Supplementary Note: Sequential Changes to a Minibinder Against a Bacterial Zinc-Binding Protein

Target, a zinc-binding protein from Bacteria (possibly one domain of it): MRLNKMPLIYSCSGCSNLAQTANEVAVTLNQEGVAEMSCIAGVGGNVRSLVKKARSRRPIIVIDGCHLACANACLSQHGVVPDEHIVLTQYGHKKSYNKKPSCRVVNDLLVTIRQIAVKFGGDS
Starting binder, a minibinder of 89 residues: SEPLKIAQIVQKLVKEIKPSGKPQKELLKIVDKAVRRMYKVAMKSPDKEEMVEVLEQNKDTLARLFRRKGFSADEAEKIFDKYIKKVKN

Computed backbone of the complex, before any changes:
Amino acid sequence: MRLNKMPLIYSCSGCSNLAQTANEVAVTLNQEGVAEMSCIAGVGGNVRSLVKKARSRRPIIVIDGCHLACANACLSQHGVVPDEHIVLTQYGHKKSYNKKPSCRVVNDLLVTIRQIAVKFGGDS
Amino acid sequence: SEPLKIAQIVQKLVKEIKPSGKPQKELLKIVDKAVRRMYKVAMKSPDKEEMVEVLEQNKDTLARLFRRKGFSADEAEKIFDKYIKKVKN
């Protein structure tokens, strides 16, 4: 009766290594077809169709690079509470503005977050 | 006001789950955190129609949380439906 749907995934859009890590994870999961990445900037800018998608009652995964939690804040302005909110600094990752994402960190996060996304989808 | 109604929802959700001794304390923490966040976002609503839409989405998120923790989602949904109906009236 209540269907498990492919989750939406949002990442923060900053320039730090952790923000770029969040984005790379979200893009990869979208390309794998286990989550649908949607545009956090559109939600923050009140773009009607993107806000409507965010409010579609689908499961939502949000990845923020740091405690400012900008992606979550965009959703909160529209009454949306994510099912999973992942804040990378809470897992011991350090923010840097002059480093690219670590391939190892991205791969480790992909293992964990892919399992979360598949669980919401209800298929495999 | 709305803060009192949300506290009543939390109390009902916690009481509807029979205490087994083991999960009650963990469930209380989970439900309290979830409902407080849902309350915060619902109170930002500019009108009653928006608040109802936020509550409908929050109901689905809470139901998914209950299922993941092995609790009855049906009772959580029924409690939320009662409060959504009161908001509409």
């Amino acid at each position: 009766m209540r269907l498990n749907k492919m989750p939406l995934i949002y990442s923060c859009s900053g320039c730090s290594n952790l923000a770029q890590t969040a984005n790379e994870v979200a893009v990869t999961l979208n390309q794998e077809g286990v989550a649908e990445m949607s545009c956090i900037a559109g939600v923050g800018g009140n773009v009607r169709s993107l806000v409507k998608k965010a409010r579609s009652r689908r499961p939502i995964i949000v990845i923020d690079g740091c405690h400012l939690a900008c992606a979550n804040a965009c959703l909160s302005q529209h009454g949306v509470v994510p099912d999973e909110h992942i804040v990378l600094t809470q897992y011991g990752h350090k923010k840097s503005y002059n480093k690219k994402p670590s391939c190892r960190v991205v791969n480790d996060l992909l293992v964990t977050i892919r399992q979360i996304a598949v669980k919401f989808g209800g298929d495999s | 006001s709305e803060p009192l109604k949300i506290a009543q929802i939390v109390q009902k959700l916690v009481k509807e789950i029979k205490p087994s001794g083991k999960p009650q304390k963990e469930l209380l923490k989970i439900v309290d955190k979830a409902v407080r966040r849902m309350y915060k976002v619902a109170m930002k609503s500019p009108d009653k129609e928006e608040m109802v839409e936020v509550l409908e989405q929050n109901k689905d998120t809470l139901a998914r949380l209950f299922r993941r923790k092995g609790f009855s989602a049906d009772e959580a949904e029924k409690i939320f439906d009662k409060y959504i109906k009161k908001v509409k009236n």

All structures and binding outcomes described here were computed, and none was measured.

1. The first mutant combined three changes in binder helix 3: E56Q, D60N and R64K. Glu56 and Asp60 had each formed a salt bridge with target Arg57, and Asp60 also packed against it. Arg64 had hydrogen-bonded to the backbone of Arg57, packed on Pro59 and Phe120, and paired with Asp83. Judged against the starting design, the triple variant's predicted hold on the target was much looser, and the start remained the current lead. The model gave no reliable placement for the new side chains. A likely factor was the loss of two negative charges facing Arg57.

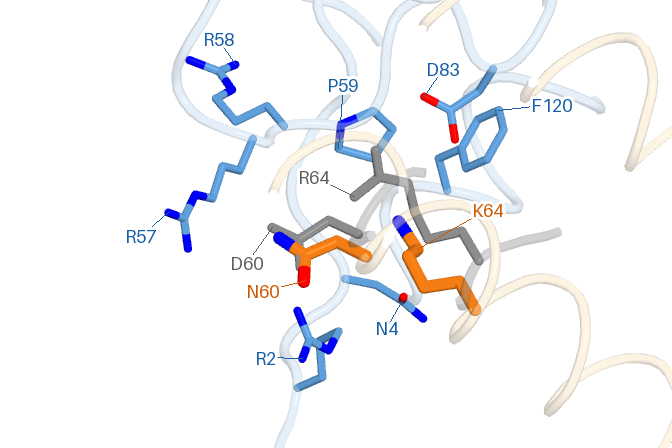
Close-up of R64K and D60N, with old side chains in gray, new ones in orange and target residues, including Arg57, Asp83 and Phe120, in blue. Here and below, any dashes link polar atoms that lie close in one sampled model; the description keeps to bonds found in a majority of the models.

2. The second mutant carried one change, R37Y, in helix 2. Arg37 had made only light contact with target Asn72, Ser76, Val81 and Pro82. The predicted affinity of the R37Y variant, set against the current lead, came out far behind, and the change was dropped. Tyr37 had no dependable position in the model. Contacts as light as those of Arg37 do not explain so large a loss.

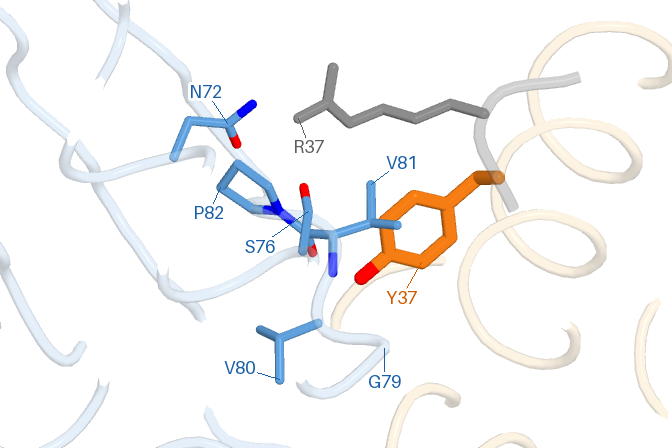
Close-up of R37Y with target residues Asn72, Ser76, Val81 and Pro82.

3. The next mutant joined M38W in helix 2 to V54T, E56Y and R64L in helix 3. Met38 had lightly touched target Val81, and Val54 had packed on Gly79. Glu56 and Arg64 still had the contacts described for the start, including the salt bridges to Arg57 and Asp83. Versus the current lead, the quadruple variant was predicted to bind much worse, and it was not kept. None of the four new residues could be placed with confidence. Tyr56 and Leu64 carry no charge, so both salt bridges would have been lost, a probable contributor among four changes.

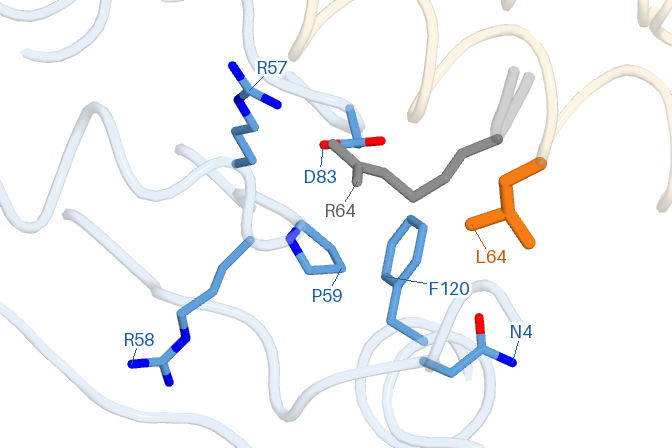
Close-up of R64L with target residues Arg57, Pro59, Asp83 and Phe120.

4. This mutant paired E2G in helix 1 with A34S in helix 2. Neither Glu2 nor Ala34 had a steady contact with the target. Following the two changes, the modelled complex showed essentially unchanged binding, and the current lead stayed in place. Gly2 and Ser34 were also free of the target. Asp60 no longer packed on target Arg57, with no evident effect on the ranking. The even result was plausible for positions away from the interface.

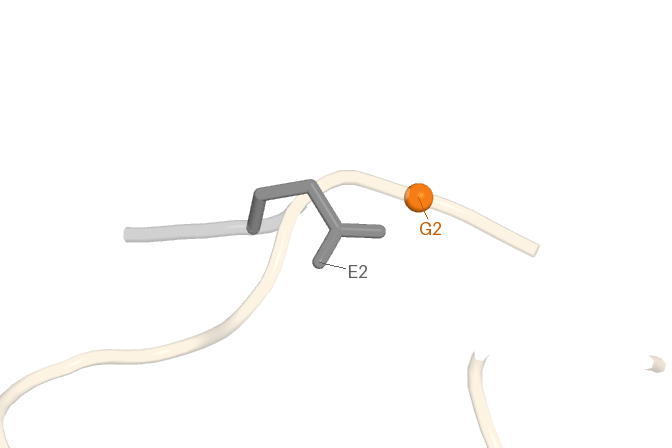
Close-up of E2G, with no target residue close enough to be drawn.

5. Here L4K in helix 1 was combined with E77K in helix 4. Leu4 had no steady target contact, whereas Glu77 had formed a salt bridge with target Arg2. Judged against the current lead, the double variant's hold was predicted to be looser, and the lead was retained. Neither lysine had a trustworthy placement. E77K put a positive charge where a negative one had faced Arg2, which probably contributed, although L4K was not tested separately.

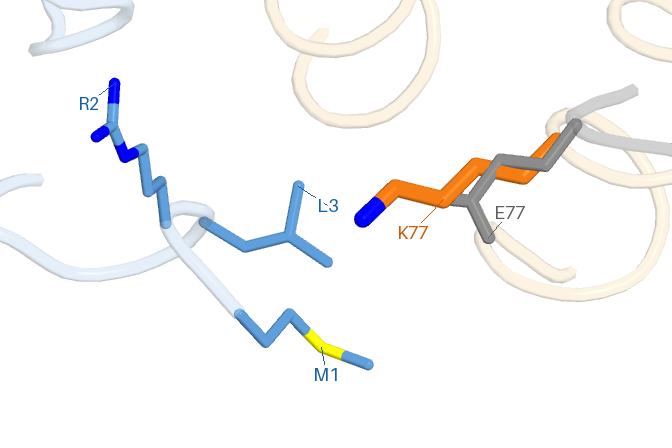
Close-up of E77K with target residues Met1, Arg2 and Leu3.

6. The sixth mutant combined G21I, in the loop after helix 1, with A34S in helix 2. Neither original residue had touched the target steadily. The predicted affinity of the double variant, set against the current lead, came out far ahead, and it became the new lead. Ile21 and Ser34 still made no steady target contact. Elsewhere, Met38 packed on target Val81, the backbone of Glu56 hydrogen-bonded to Arg57, and the Gln57 side chain bonded to the backbone of Arg55 instead of Ala54. The Glu50–Arg55 and Asp60–Arg57 salt bridges disappeared. These mixed contacts do not explain the size of the gain. A34S had come out even alongside E2G, which points towards G21I without isolating it.

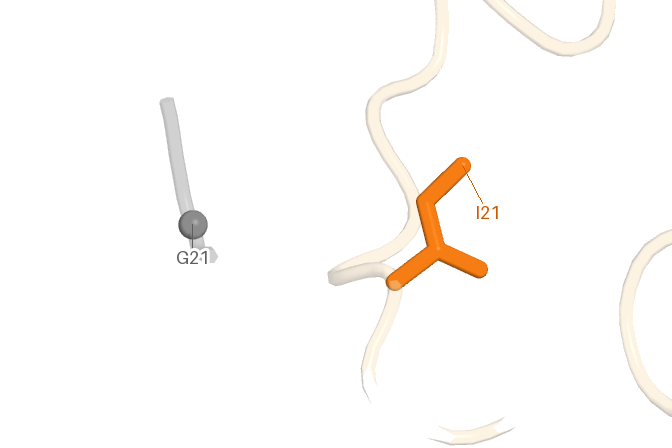
Close-up of G21I, with no target residue close enough to be drawn.

7. The next mutant had a single change, F71H, in the loop between helices 3 and 4. Phe71 had no steady target contact. Versus the current lead, F71H was predicted to bind better, and it was carried forward. His71 did not touch the target either, but the binder's pose shifted. Arg37 now hydrogen-bonded to target Asn72 and packed on Ser76 and Gly79, while Met38 and Val41 left Val81 and the Glu56 backbone lost its bond to Arg57. The benefit was evidently indirect, and the contacts do not show its cause.

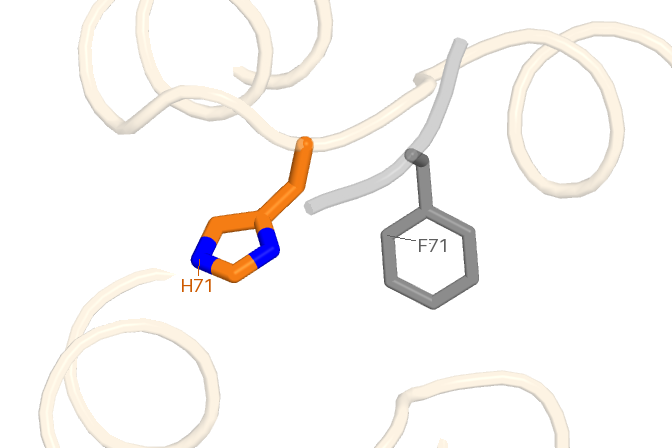
Close-up of F71H, with no target residue close enough to be drawn.

8. This mutant combined E2G in helix 1 with E50R and E56R in helix 3. Glu2 made no steady contact. Glu50 packed on and paired with target Arg55, and Glu56 did the same with Arg57. Following the three changes, the modelled complex showed improved binding, and all three entered the lead. Arg50 now sat near the like-charged Arg55, and Arg56 only grazed Arg57. The pose had shifted again: Pro3 packed on His78, and Leu4 and Ala7 on Ser76, while Arg37 lost its contacts. The new helix 1 contacts may have outweighed the unfavorable charges.

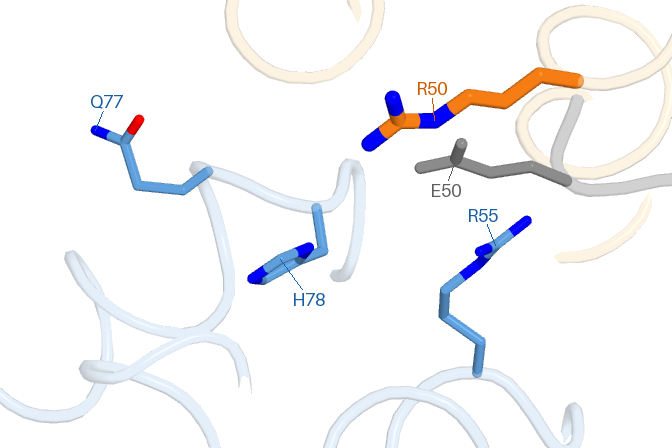
Close-up of E50R with target residues Arg55, Gln77 and His78.

9. Four changes came together here: L4A and V10Y in helix 1, and R50K and R56K in helix 3. Leu4 had packed on target Ser76 and Val10 on Val81, while Arg50 lay near Arg55 and Arg56 lightly met Arg57. Judged against the current lead, the quadruple variant's hold was predicted to be looser, and the lead did not change. Ala4 made only slight contact with Ser76, Gln77 and Gly79. Tyr10 still packed on Val81, and both lysines faced like charges. Gln11 gained packing on Val81 and Thr61 on Asp83, but Lys18 and Asn58 lost hydrogen bonds to the backbones of Asp83 and Gly79. The smaller Ala4 and those lost bonds were plausible causes.

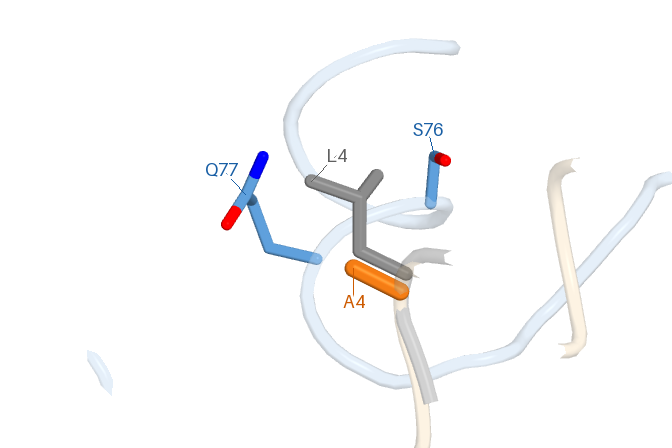
Close-up of L4A with target residues Ser76 and Gln77.

10. The tenth mutant carried P3L and A7Y in helix 1 and V54H in helix 3. Pro3 had packed on target His78, Ala7 on Ser76 and Gly79, and Val54 on Gly79. The predicted affinity of the triple variant, set against the current lead, came out far behind, and the lead was kept. The binder adopted a different pose. Leu3 packed on Gln115 and Ile116; Tyr7 packed on Tyr91, Asp108, Leu109 and Thr112 and hydrogen-bonded to His93; His54 packed on Val111 and Thr112 and hydrogen-bonded to Thr112. Tyr7 was perhaps too large for the space Ala7 had occupied.

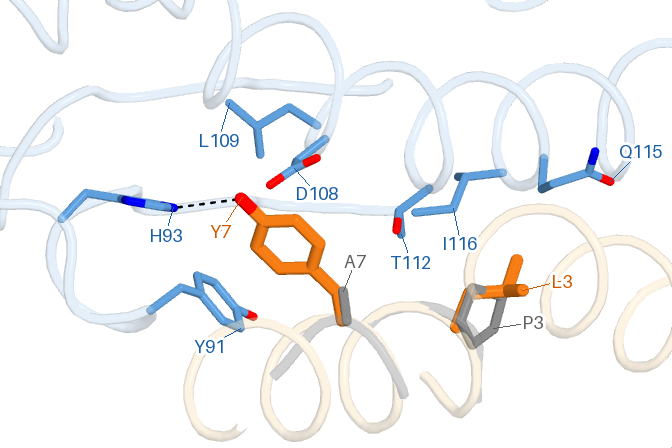
Close-up of A7Y and P3L with target residues Tyr91, His93, Thr112 and Ile116.

11. This mutant combined P23G, in the loop after helix 1, with R50E, R56E and R68K in helix 3. Pro23 had no steady contact, Arg50 sat near target Arg55, and Arg56 grazed Arg57. Arg68 packed on Glu84 and Phe120 and formed a salt bridge with Glu84. Versus the current lead, the quadruple variant was predicted to bind better, and it became the new lead. Glu50 and Glu56 regained packing and salt bridges with Arg55 and Arg57. Lys68 kept its salt bridge but not its packing, Gln11 hydrogen-bonded to Ser76 and packed on Val81, and Gln57 stopped packing on Arg57. Replacing like charges with opposite ones probably helped, though P23G and R68K were not separated from it.

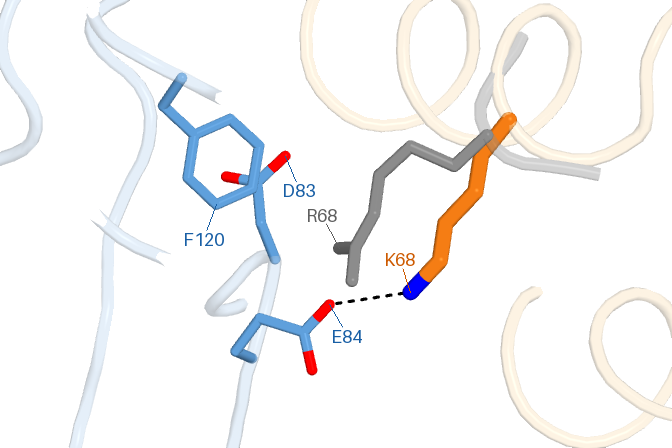
Close-up of R68K with target residues Asp83, Glu84 and Phe120.

12. The next mutant paired L4A in helix 1 with R64Y in helix 3. Leu4 had packed on target Ser76 and Gln77. Arg64 had hydrogen-bonded to the backbone of Arg58, packed on Pro59 and Phe120, and paired with Asp83. Following both changes, the modelled complex showed severely impaired binding, and neither was adopted. The positions of Ala4 and Tyr64 were too uncertain to interpret. Tyrosine lacks the positive charge needed to pair with Asp83, a likely part of the loss.

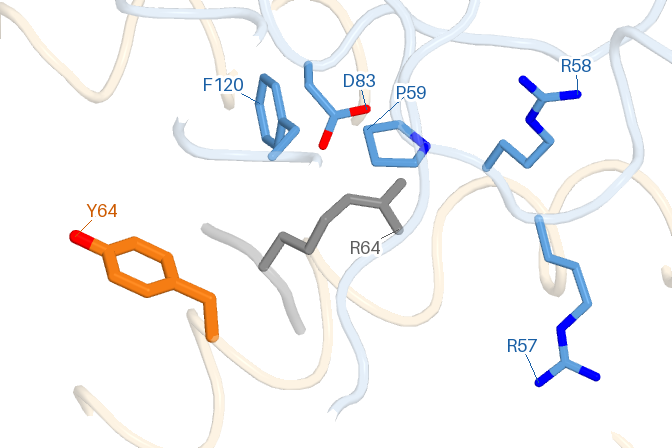
Close-up of R64Y with target residues Arg58, Pro59, Asp83 and Phe120.

13. Here P3L in helix 1 was joined to N58F in helix 3. Pro3 had packed on target His78, and Asn58 had hydrogen-bonded to the backbone of Gly79. Judged against the current lead, the double variant's hold was predicted to be looser, and the lead stood. Leu3 still packed on His78, and Phe58 packed on Gly79, Val80 and Val81. However, Leu4 lost Gln77, and Gln57 and Arg64 lost their hydrogen bonds to the backbones of Arg57 and Arg58. Phe58 gained nonpolar contact but could not replace the side-chain hydrogen bond of Asn58.

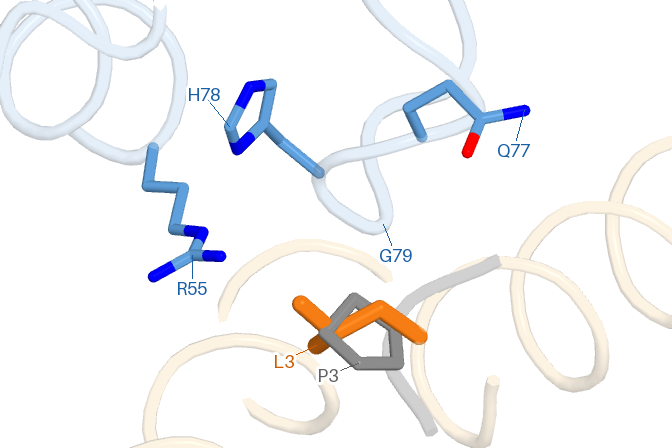
Close-up of P3L with target residues Arg55, Gln77, His78 and Gly79.

14. This mutant held V10F and Q11F in helix 1 with E56Q and R64Q in helix 3. Val10 had packed on target Val81, and Gln11 had done so while hydrogen-bonding to Ser76. Glu56 paired with Arg57, and Arg64 kept its contacts with Arg58, Pro59, Asp83 and Phe120. The predicted affinity of the quadruple variant, set against the current lead, came out far behind, and it was set aside. No new side chain was positioned reliably. The two glutamines are neutral and could not maintain the salt bridges, which probably mattered.

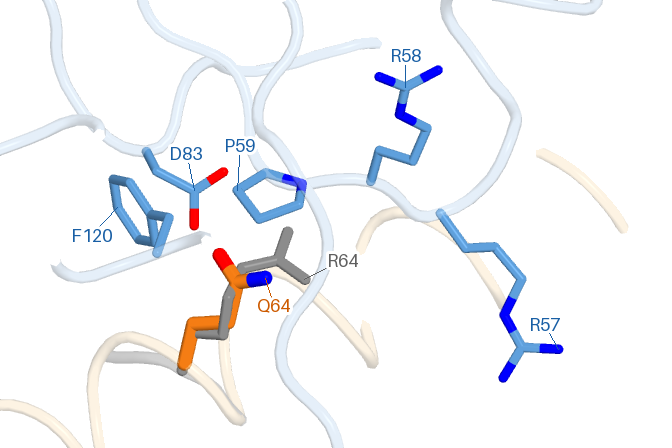
Close-up of R64Q with target residues Arg58, Pro59, Asp83 and Phe120.

15. The fifteenth mutant combined Q11K in helix 1 with V52I, Q57H and N58Y in helix 3. Gln11 had bonded to target Ser76 and packed on Val81, while Val52 had no steady contact. Gln57 packed on Arg55 and hydrogen-bonded to the backbone of Arg57, and Asn58 bonded to that of Gly79. Versus the current lead, the quadruple variant was predicted to bind much worse, and the lead was unchanged. The model was unsure of all four replacements. Three polar contact residues had changed at once, and the bulkier Tyr58 may have fitted poorly, but no single cause can be assigned.

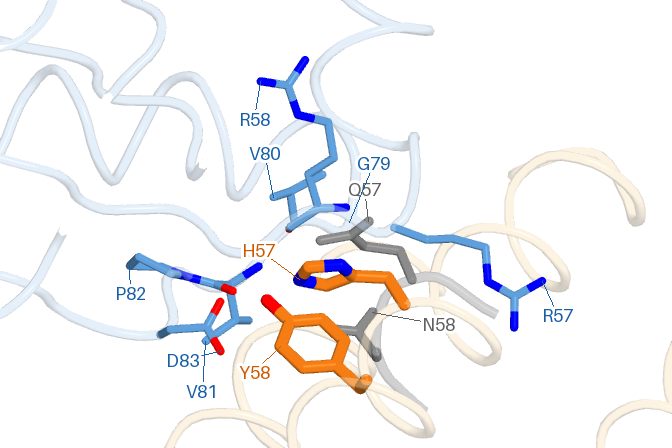
Close-up of Q57H and N58Y with target residues Arg57, Gly79, Val80 and Val81.

16. Next came A7D in helix 1 with E56K and K68S in helix 3. Ala7 had packed on target Ser76 and Gly79, Glu56 had packed on and paired with Arg57, and Lys68 had formed a salt bridge with Glu84. Following the three changes, the modelled complex showed severely impaired binding, and the lead was retained. Again, the new residues had no well-defined contacts. E56K would have set like charges against each other, and Ser68 could not pair with Glu84; both may have contributed.

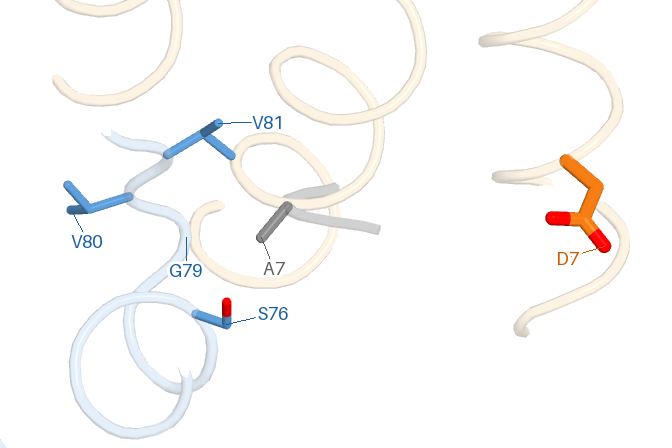
Close-up of A7D with target residues Ser76, Gly79, Val80 and Val81.

17. The last mutant combined P3A in helix 1 with R67K in helix 3. Pro3 had packed on target His78, and Arg67 had no steady contact. Judged against the current lead, the double variant's predicted hold was neither clearly firmer nor looser, and the lead was not replaced. Ala3 still packed on His78, and Lys67 remained free of the target. The preserved packing and positive charge were consistent with an even result.

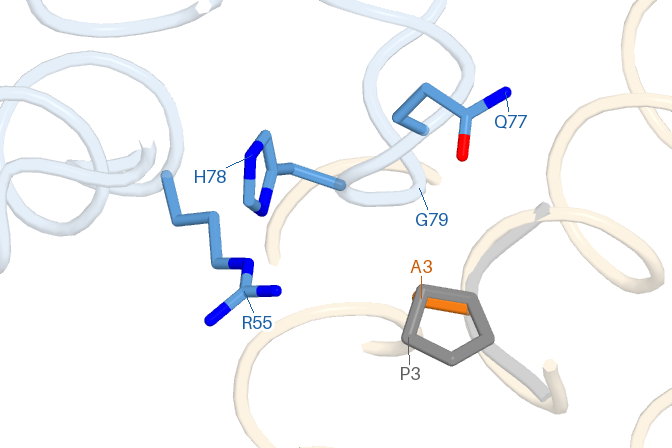
Close-up of P3A with target residues Arg55, Gln77, His78 and Gly79.

The best design overall was therefore the mutant from paragraph 11, predicted to bind far better than the start. It differed from the start by E2G, G21I, P23G, A34S, R68K and F71H.

Final binder: SGPLKIAQIVQKLVKEIKPSIKGQKELLKIVDKSVRRMYKVAMKSPDKEEMVEVLEQNKDTLARLFRKKGHSADEAEKIFDKYIKKVKN

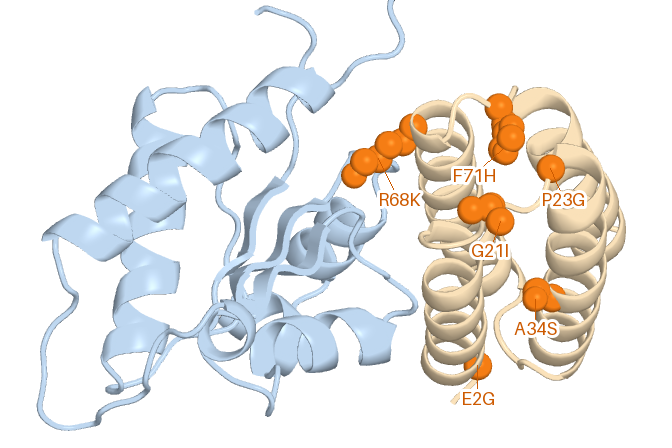
The whole final complex, with the target in pale blue, the binder in pale orange and the side chains that differ from the start as orange spheres.

What this target wants from a binder

The predictions favored a binder that set helices 1 and 3 against the target. The target's Arg55 and Arg57 called for acidic partners, supplied by Glu50, Glu53, Glu56 and Asp60. Arginines at 50 and 56 did appear in one improved mutant, so this preference was not absolute. Arg64 was the clearest position to preserve: Lys, Leu, Tyr and Gln all appeared in much weaker mutants, though always with other changes. At position 68, a basic residue suited Glu84.

Around Ser76, Gly79 and Val81, the final model used modest nonpolar side chains at Leu4, Ala7 and Val10, with polar Gln11 and Asn58 adding hydrogen bonds. Large aromatics at 7, 10, 11 and 58, or a charge at 7, occurred only in weaker mutants, so they are best avoided there, with the caveat that none was tested alone. Position 3 tolerated Ala beside His78.

Residues away from the interface also mattered. F71H helped on its own, and G21I accompanied the largest single gain, while R37Y alone was strongly unfavorable, so contacts are an incomplete guide.